Designing a minibinder for GDP-mannose pyrophosphatase

A phenylalanine on a β-strand is the landmark of this site on GDP-mannose pyrophosphatase from Acidobacteriota. It shares the surface with leucines, a valine and several arginines. The starting binder has 68 residues and meets the site mainly through its first helix.

Target sequence: MKVRPWQVEAARTEFDHPLLQLEAQELRAGADRRQAVVLRSADWVNVIPLIEGEPGADGKGATVVLIRQWRFGRAAESLEIPGGIVEPGEEAGVAAARELHEETGYRPGTVERLGEVEPNPAILDNVCSLWLARDLVHTGDPIGDGSEELEVVHVPLAEIPELIARGEISHSLVVTAFYFYARRYGFS

Starting binder: SMSEQEDAQMIMAALIAAQILLESGAMTFEEVRERLFGDAAALERDENGRLRVANPERLRERFRRARQ

Predicted starting complex, target first:
Amino acid sequence: MKVRPWQVEAARTEFDHPLLQLEAQELRAGADRRQAVVLRSADWVNVIPLIEGEPGADGKGATVVLIRQWRFGRAAESLEIPGGIVEPGEEAGVAAARELHEETGYRPGTVERLGEVEPNPAILDNVCSLWLARDLVHTGDPIGDGSEELEVVHVPLAEIPELIARGEISHSLVVTAFYFYARRYGFS
Amino acid sequence: SMSEQEDAQMIMAALIAAQILLESGAMTFEEVRERLFGDAAALERDENGRLRVANPERLRERFRRARQ
């Protein structure tokens, strides 16, 4: 059967918050009717913080700054890159630098856009842009937003592919950010 | 079925909203439970800390535009 566009006949906001709205919809395709709940959300950013180095005598290279945090959905710690929500009127690259600084204490000298994905187009209407941060300066401890516990972890960039392969890095946005990185720069 | 798909989609959307609000620090668990789910649907954490809806049929009733 051909995929049909569904038309929204009626919509009601069931929950309204600056970060997201929950919208209940009545939809139609021809004679067929359905209901859905969608989330109208601010855009997100994720950022790979890279400390570049030269190969050492033992093969050491660039280092990635990761964070470890509890993720309630999986009921476990997750090893991730910094990220967060783009605030109203904020450019995504600015948000990437801000979130990196808040979560790790590193301020980037540069940020570069690597790509963009839809985190969950079945339910969310937003995008997540993916960034690379370089020329990091450590200016202090992580600030956070007062509701999160984060551990900053430094990992050799060369180890990332194996961490992904073993499932130690498993968040889809994080894996995707490294896909875009590798497509442009490789891991070695 | 379409009705089962609609139910699952509605529950998933509400749980994703709860996760976003909690992880961002925008709301406490009790605020999310009260404002988004209500007492009848009852947002809970299981033994592993994962979010669930105790009475998903009550959540569906909240989101309907007209009684289906």
């Amino acid at each position: 059967m051909k995929v049909r566009p569904w038309q929204v006949e009626a919509a009601r906001t069931e929950f309204d918050h600056p970060l997201l709205q929950l919208e209940a919809q009545e939809l139609r395709a021809g004679a067929d009717r359905r209901q859905a709940v969608v989330l109208r959300s601010a855009d997100w950013v994720n950022v790979i913080p890279l400390i570049e180095g030269e190969p050492g005598a033992d093969g050491k290279g660039a280092t990635v700054v990761l964070i470890r945090q509890w993720r309630f959905g999986r009921a476990a710690e997750s090893l991730e890159i910094p990220g967060g929500i783009v605030e109203p009127g904020e450019e995504a690259g600015v948000a990437a630098a801000r979130e990196l600084h808040e979560e790790t204490g590193y301020r980037p000298g540069t940020v570069e856009r690597l790509g963009e994905v839809e985190p969950n187009p079945a339910i969310l209407d937003n995008v997540c842009s993916l960034w690379l941060a370089r020329d990091l300066v450590h200016t202090g401890d992580p600030i956070g937003d007062g509701s999160e516990e984060l551990e900053v972890v430094h990992v050799p960039l060369a180890e990332i592919p194996e961490l992904i392969a073993r499932g130690e890095i498993s968040h889809s946005l994080v894996v995707t950010a490294f896909y875009f990185y590798a497509r442009r720069y490789g891991f070695s | 079925s379409m009705s089962e798909q609609e139910d699952a989609q509605m529950i998933m959307a509400a749980l994703i909203a709860a996760q976003i609000l909690l992880e961002s620090g925008a709301m406490t668990f009790e605020e999310v439970r009260e404002r988004l789910f209500g007492d009848a649907a009852a947002l809970e954490r299981d033994e592993n800390g994962r979010l669930r809806v105790a009475n998903p049929e009550r959540l569906r009733e909240r989101f309907r535009r007209a009684r289906q």

The structures and binding effects described here, however plausible, are computed rather than measured. Each trial mutates the best binder so far, called the reference, and is compared with it.

1. Q: Binder Arg64, in a loop, only grazes target Gln35. Does R64I reduce predicted affinity? A: No, predicted affinity rises, and R64I enters the reference. Ile64 rests against Gln35, which binder Met10 releases, and binder Arg65 now meets target Arg12. The compact, branched side chain may settle the loop against the target.

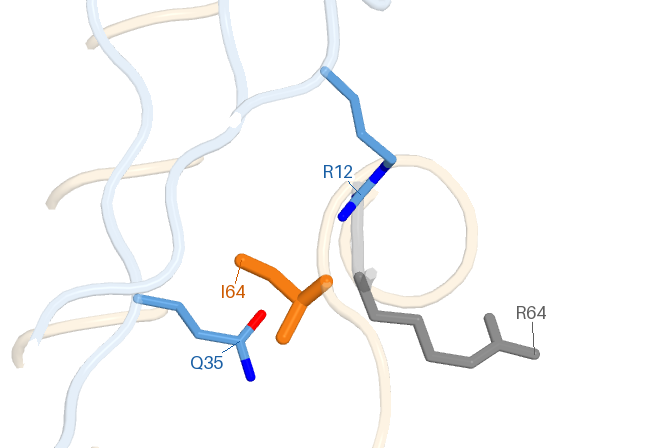
R64I beside target Arg12 and Gln35, with the old side chain gray, the new one orange and target residues blue. In every panel, a dashed line is a polar contact in that particular model; the description keeps to bonds found in a majority of the models.

2. Q: Binder Ile20, on helix 1, touches target Leu20 and Trp44. Binder Phe63, on helix 3, touches target Glu14 and Leu22, and its backbone hydrogen-bonds to Arg12. What is the verdict on I20M with F63Y? A: Beneficial in the prediction, and both are carried forward. The old contacts persist, while Met20 adds target Leu39 and Tyr63 adds target Val37. Binder Ala17 and Leu36 also reach target Leu22. Fuller hydrophobic packing probably helps, though neither mutation can be credited alone.

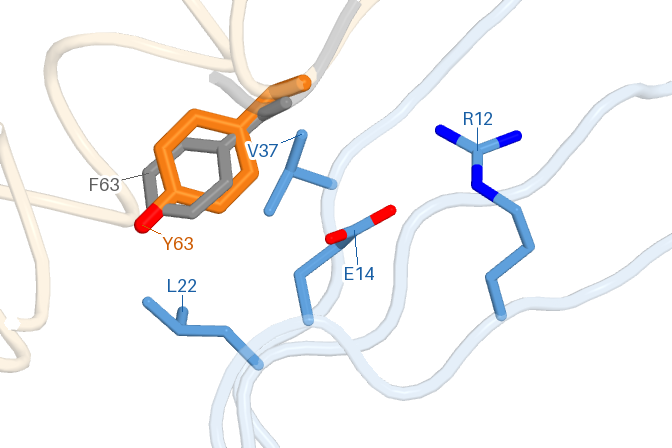
F63Y with target Arg12, Glu14, Leu22 and Val37.

3. Q: Binder Leu36, on helix 2, lies against target Phe15 and Leu22. Does the L36Y variant gain or lose affinity? A: It is predicted to lose a great deal. No reliable bound arrangement emerges, suggesting that a larger ring with a polar hydroxyl does not fit the leucine's space.

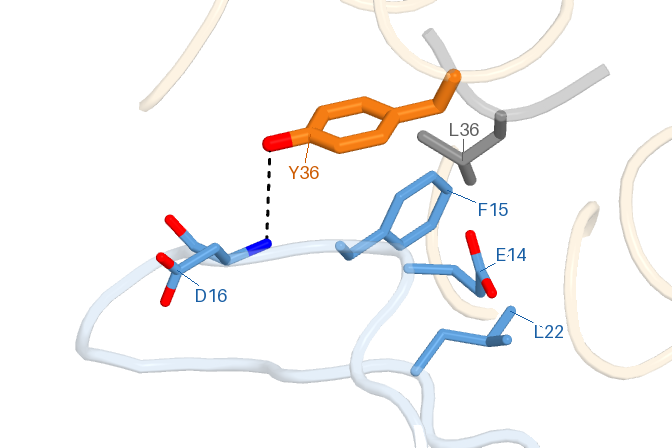
L36Y with target Glu14, Phe15, Asp16 and Leu22.

4. Q: Binder Gln9, on helix 1, contacts target Ala36 and Val37 and hydrogen-bonds to the Val37 backbone. Is Q9R affinity-enhancing, affinity-reducing or neutral? A: Strongly affinity-reducing, as modelled. Those contacts vanish, binder Met20 leaves target Leu39, and Arg9 sits near target Arg34. Trading a hydrogen bond for repulsion between positive charges is the likely cost.

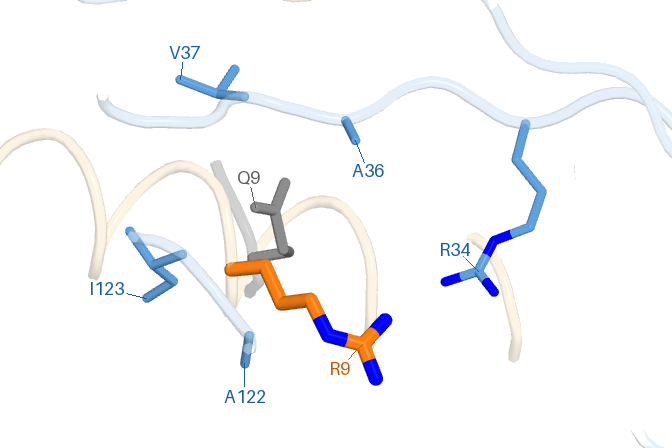
Q9R with target Arg34, Ala36, Val37, Ala122 and Ile123.

5. Q: Binder Leu36 touches target Phe15 and Leu22, while binder Tyr63 engages target Arg12, Glu14, Leu22 and Val37. Would L36Y with Y63D help or hurt? A: The pair is predicted to hurt badly, leaving the binder's placement uncertain. L36Y does that alone, so the aspartate's own effect cannot be read here.

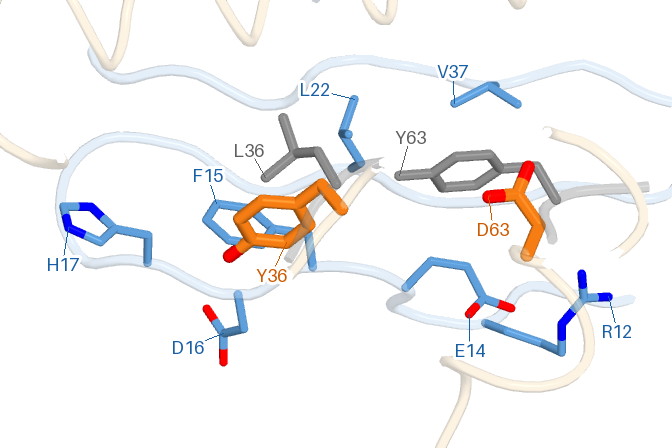
L36Y and Y63D laid onto the reference's pose, near target Glu14, Phe15, Leu22 and Val37.

6. Q: Binder Gln5, early in helix 1, brushes target Arg34. After Q5A, how well does the binder bind? A: It is expected to bind about as well as before, and the reference stands. Ala5 also just brushes Arg34, so this side chain probably contributes little. Binder Met20 loses target Leu39 with no evident penalty.

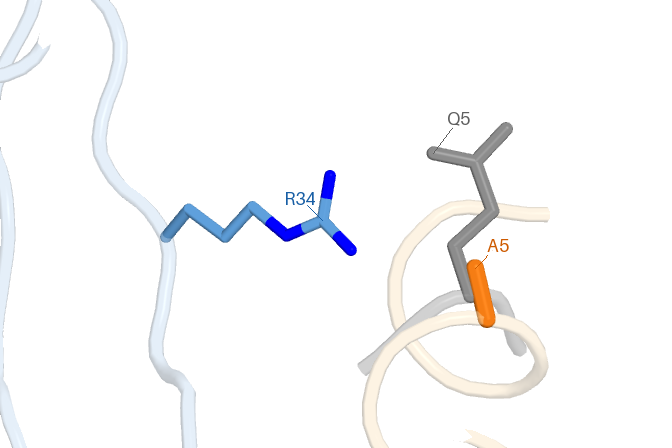
Q5A beside target Arg34.

7. Q: Binder Glu6, on helix 1, lies against target Arg34 and Gln35 and hydrogen-bonds to the Gln35 backbone. Does E6L reduce predicted affinity? A: Yes, predicted affinity falls. Leu6 touches target Gln35 and Ala36, but its side chain cannot hydrogen-bond. Binder Met2, Met20 and Ile64 also lose target Arg34, Leu39 and Gln35, respectively. The glutamate may anchor this end of the helix.

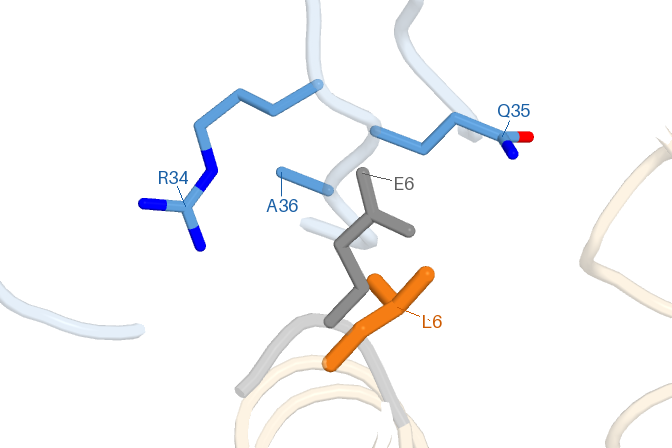
E6L with target Arg34, Gln35 and Ala36.

8. Q: Binder Arg50, on strand 2, hardly reaches target Gly73. What is the verdict on R50L? A: Highly detrimental in the prediction. Leu50 actually makes fuller contact with Gly73. Binder Met20 loses target Leu39, but that also happens with the neutral Q5A, so the contacts do not explain this result.

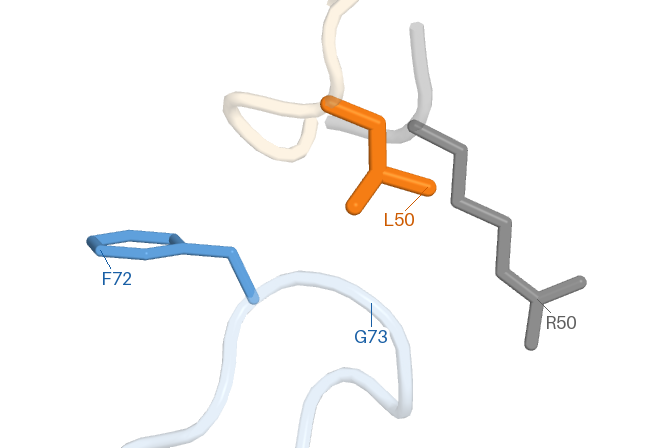
R50L with target Phe72 and Gly73.

9. Q: On helix 1, binder Ala13 touches target Val37, and binder Ile16 touches target Leu39 and Ile123. Does a variant with A13L and I16L gain or lose affinity? A: It loses heavily in the computation, and no dependable complex emerges. Leucine may overfill the alanine's space, although the altered branching at position 16 could also matter.

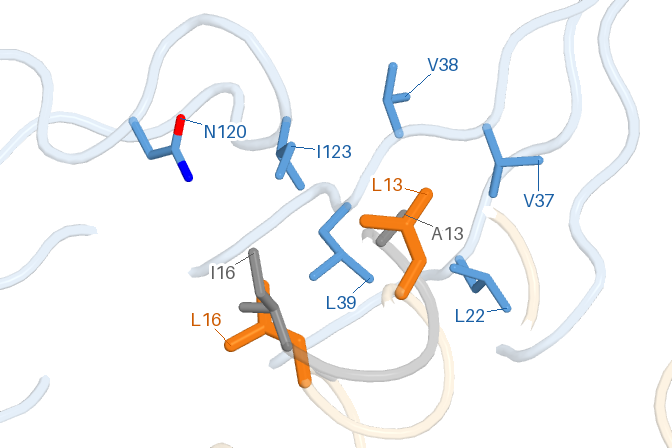
A13L and I16L with target Leu22, Val37, Leu39 and Ile123.

10. Q: Binder Ile16 rests on target Leu39 and Ile123. Is I16R affinity-enhancing, affinity-reducing or neutral? A: Affinity-enhancing, as modelled, and I16R joins the reference. Arg16 keeps both contacts, plausibly using its hydrocarbon stem while the charged tip stays solvated. With no new partner, the contacts leave the gain unexplained.

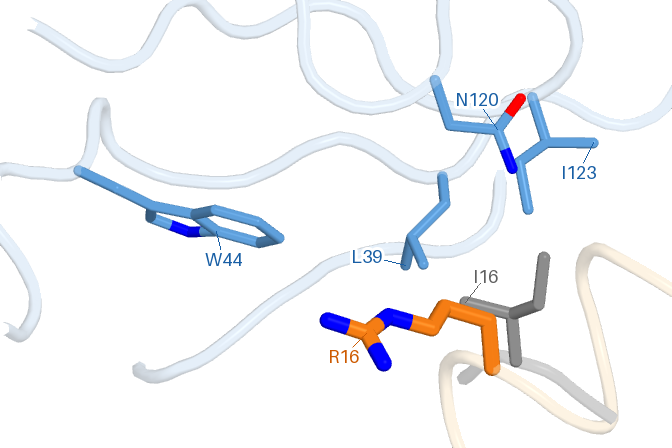
I16R with target Leu39, Trp44, Asn120 and Ile123.

11. Q: Binder Glu6 touches target Arg34 and hydrogen-bonds to the backbone of target Gln35. Would E6K help or hurt? A: It is predicted to hurt. Lys6 finds no lasting contact, perhaps because Arg34 repels it. Since uncharged leucine also does worse, the lost hydrogen bond and negative charge are the likelier shared cause.

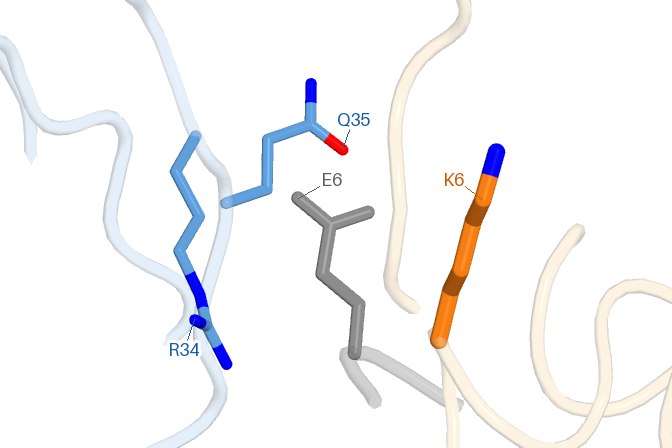
E6K with target Arg34 and Gln35.

12. Q: On helix 1, binder Met12 touches target Ile123. Binder Glu23 forms a salt bridge with target Arg71, and both touches target Phe72 and hydrogen-bonds to its backbone. After M12W and E23Q, how well does the binder bind? A: Less well than before, by prediction. Trp12 only skims Ile123, perhaps because its rigid ring fits poorly. Gln23 loses the salt bridge but touches Arg71, keeps the Phe72 contacts and adds a hydrogen bond to the backbone of target Trp70.

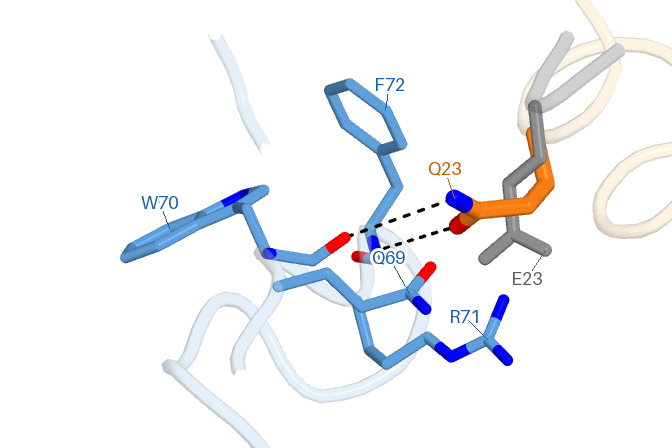
E23Q with target Gln69, Trp70, Arg71 and Phe72.

13. Q: In the reference, binder Glu23 still engages target Arg71 and Phe72. Does E23Q alone reduce predicted affinity? A: No, predicted affinity seems steady, and the reference keeps Glu23. Gln23 makes the same contacts as in trial 12, so its bond to target Trp70 may offset the lost salt bridge. This points to M12W as the likely liability in that pair.

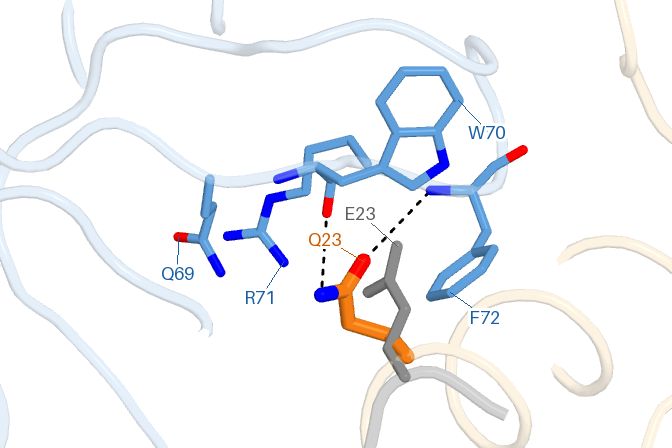
E23Q alone, with target Gln69, Trp70, Arg71 and Phe72.

14. Q: Binder Ala13 now sits against target Val37 and Ile123. What is the verdict on A13E? A: Severely detrimental in the prediction, with no trustworthy placement of the binder. Glutamate probably forces bulk and charge into a tight, nonpolar spot. Crowding would also fit the earlier variant containing A13L.

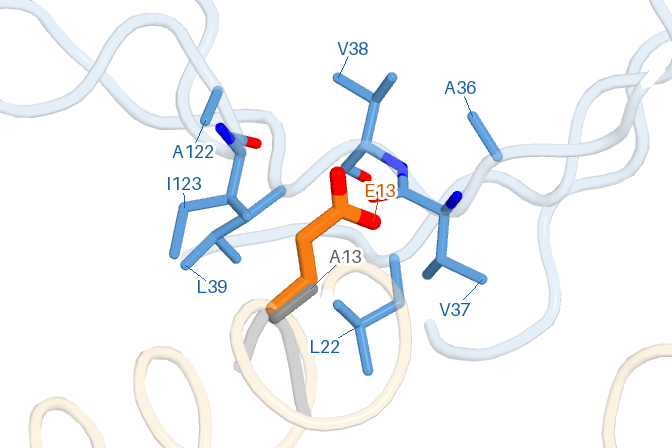
A13E laid onto the reference's pose, near target Leu22, Val37, Leu39 and Ile123.

15. Q: Binder Leu21, on helix 1, nestles among target Phe15, His17, Leu19 and Leu20. Does the L21S variant gain or lose affinity? A: Its computed affinity drops sharply, and its bound position is unresolved. Serine is presumably too small and polar to cover this largely hydrophobic patch.

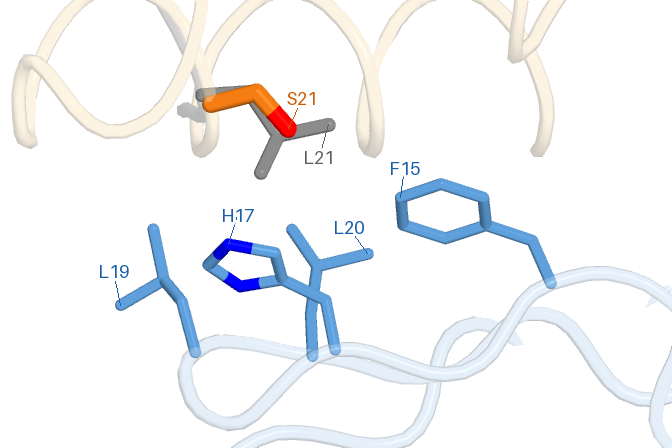
L21S laid onto the reference's pose, with target Phe15, His17, Leu19 and Leu20.

16. Q: Binder Tyr63 lies across target Glu14, Leu22 and Val37, with its backbone hydrogen-bonded to target Arg12. Is Y63E affinity-enhancing, affinity-reducing or neutral? A: Greatly affinity-reducing, as modelled, and no convincing complex appears. Glutamate likely sacrifices the ring's packing while bringing a negative charge near Glu14.

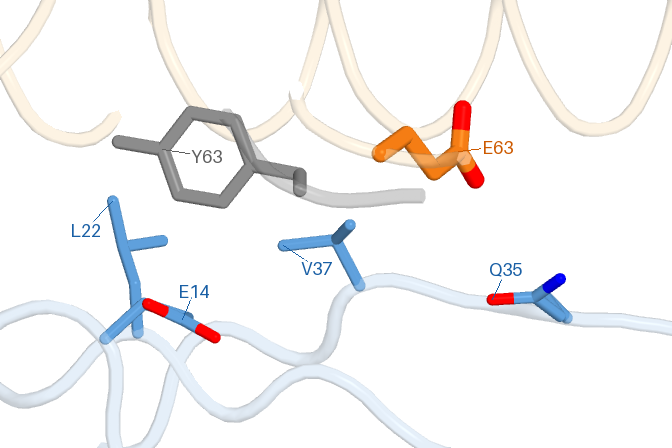
Y63E laid onto the reference's pose, with target Glu14, Leu22, Gln35 and Val37.

The best design overall comes from trial 10. It carries I16R, I20M, F63Y and R64I, and is predicted to bind far better than the starting binder.

Final binder: SMSEQEDAQMIMAALRAAQMLLESGAMTFEEVRERLFGDAAALERDENGRLRVANPERLRERYIRARQ

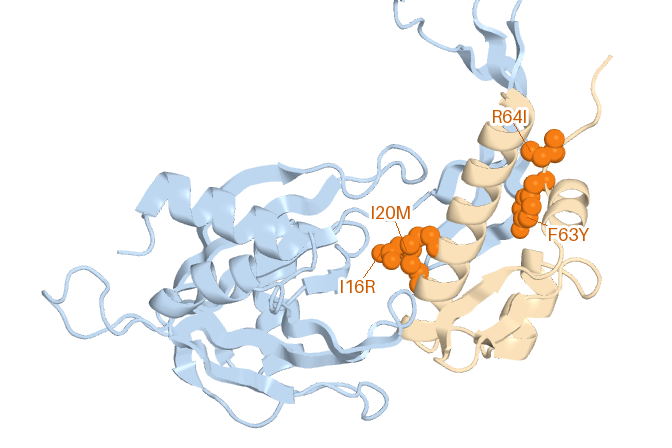
The final complex, with the target pale blue, the binder pale orange and the side chains changed from the start as orange spheres.

The predictions favor a binder that covers the target's hydrophobic strands with closely fitted side chains. Binder Leu21 and Leu36 meet target Phe15, a small Ala13 sits against target Val37 and Ile123, and an aromatic ring at binder position 63 covers target Leu22 and Val37. Binder Met20 and Tyr63 are favored as a pair. At binder position 16, arginine does better than isoleucine against target Leu39 and Ile123, while at position 64 isoleucine does better than arginine beside target Gln35.

Around this core, the predictions favor polar side chains that hydrogen-bond to the target's backbone: binder Glu6 to target Gln35, binder Gln9 to target Val37, and either glutamate or glutamine at binder position 23 to target Phe72. Binder position 5 tolerates alanine, whereas Arg50 is much preferred to leucine for reasons that remain unclear.

On the binder, the predictions argue against positive charge at positions 6 and 9, near target Arg34, and against glutamate at 13 or 63, serine at 21, tyrosine at 36 and probably tryptophan in place of Met12.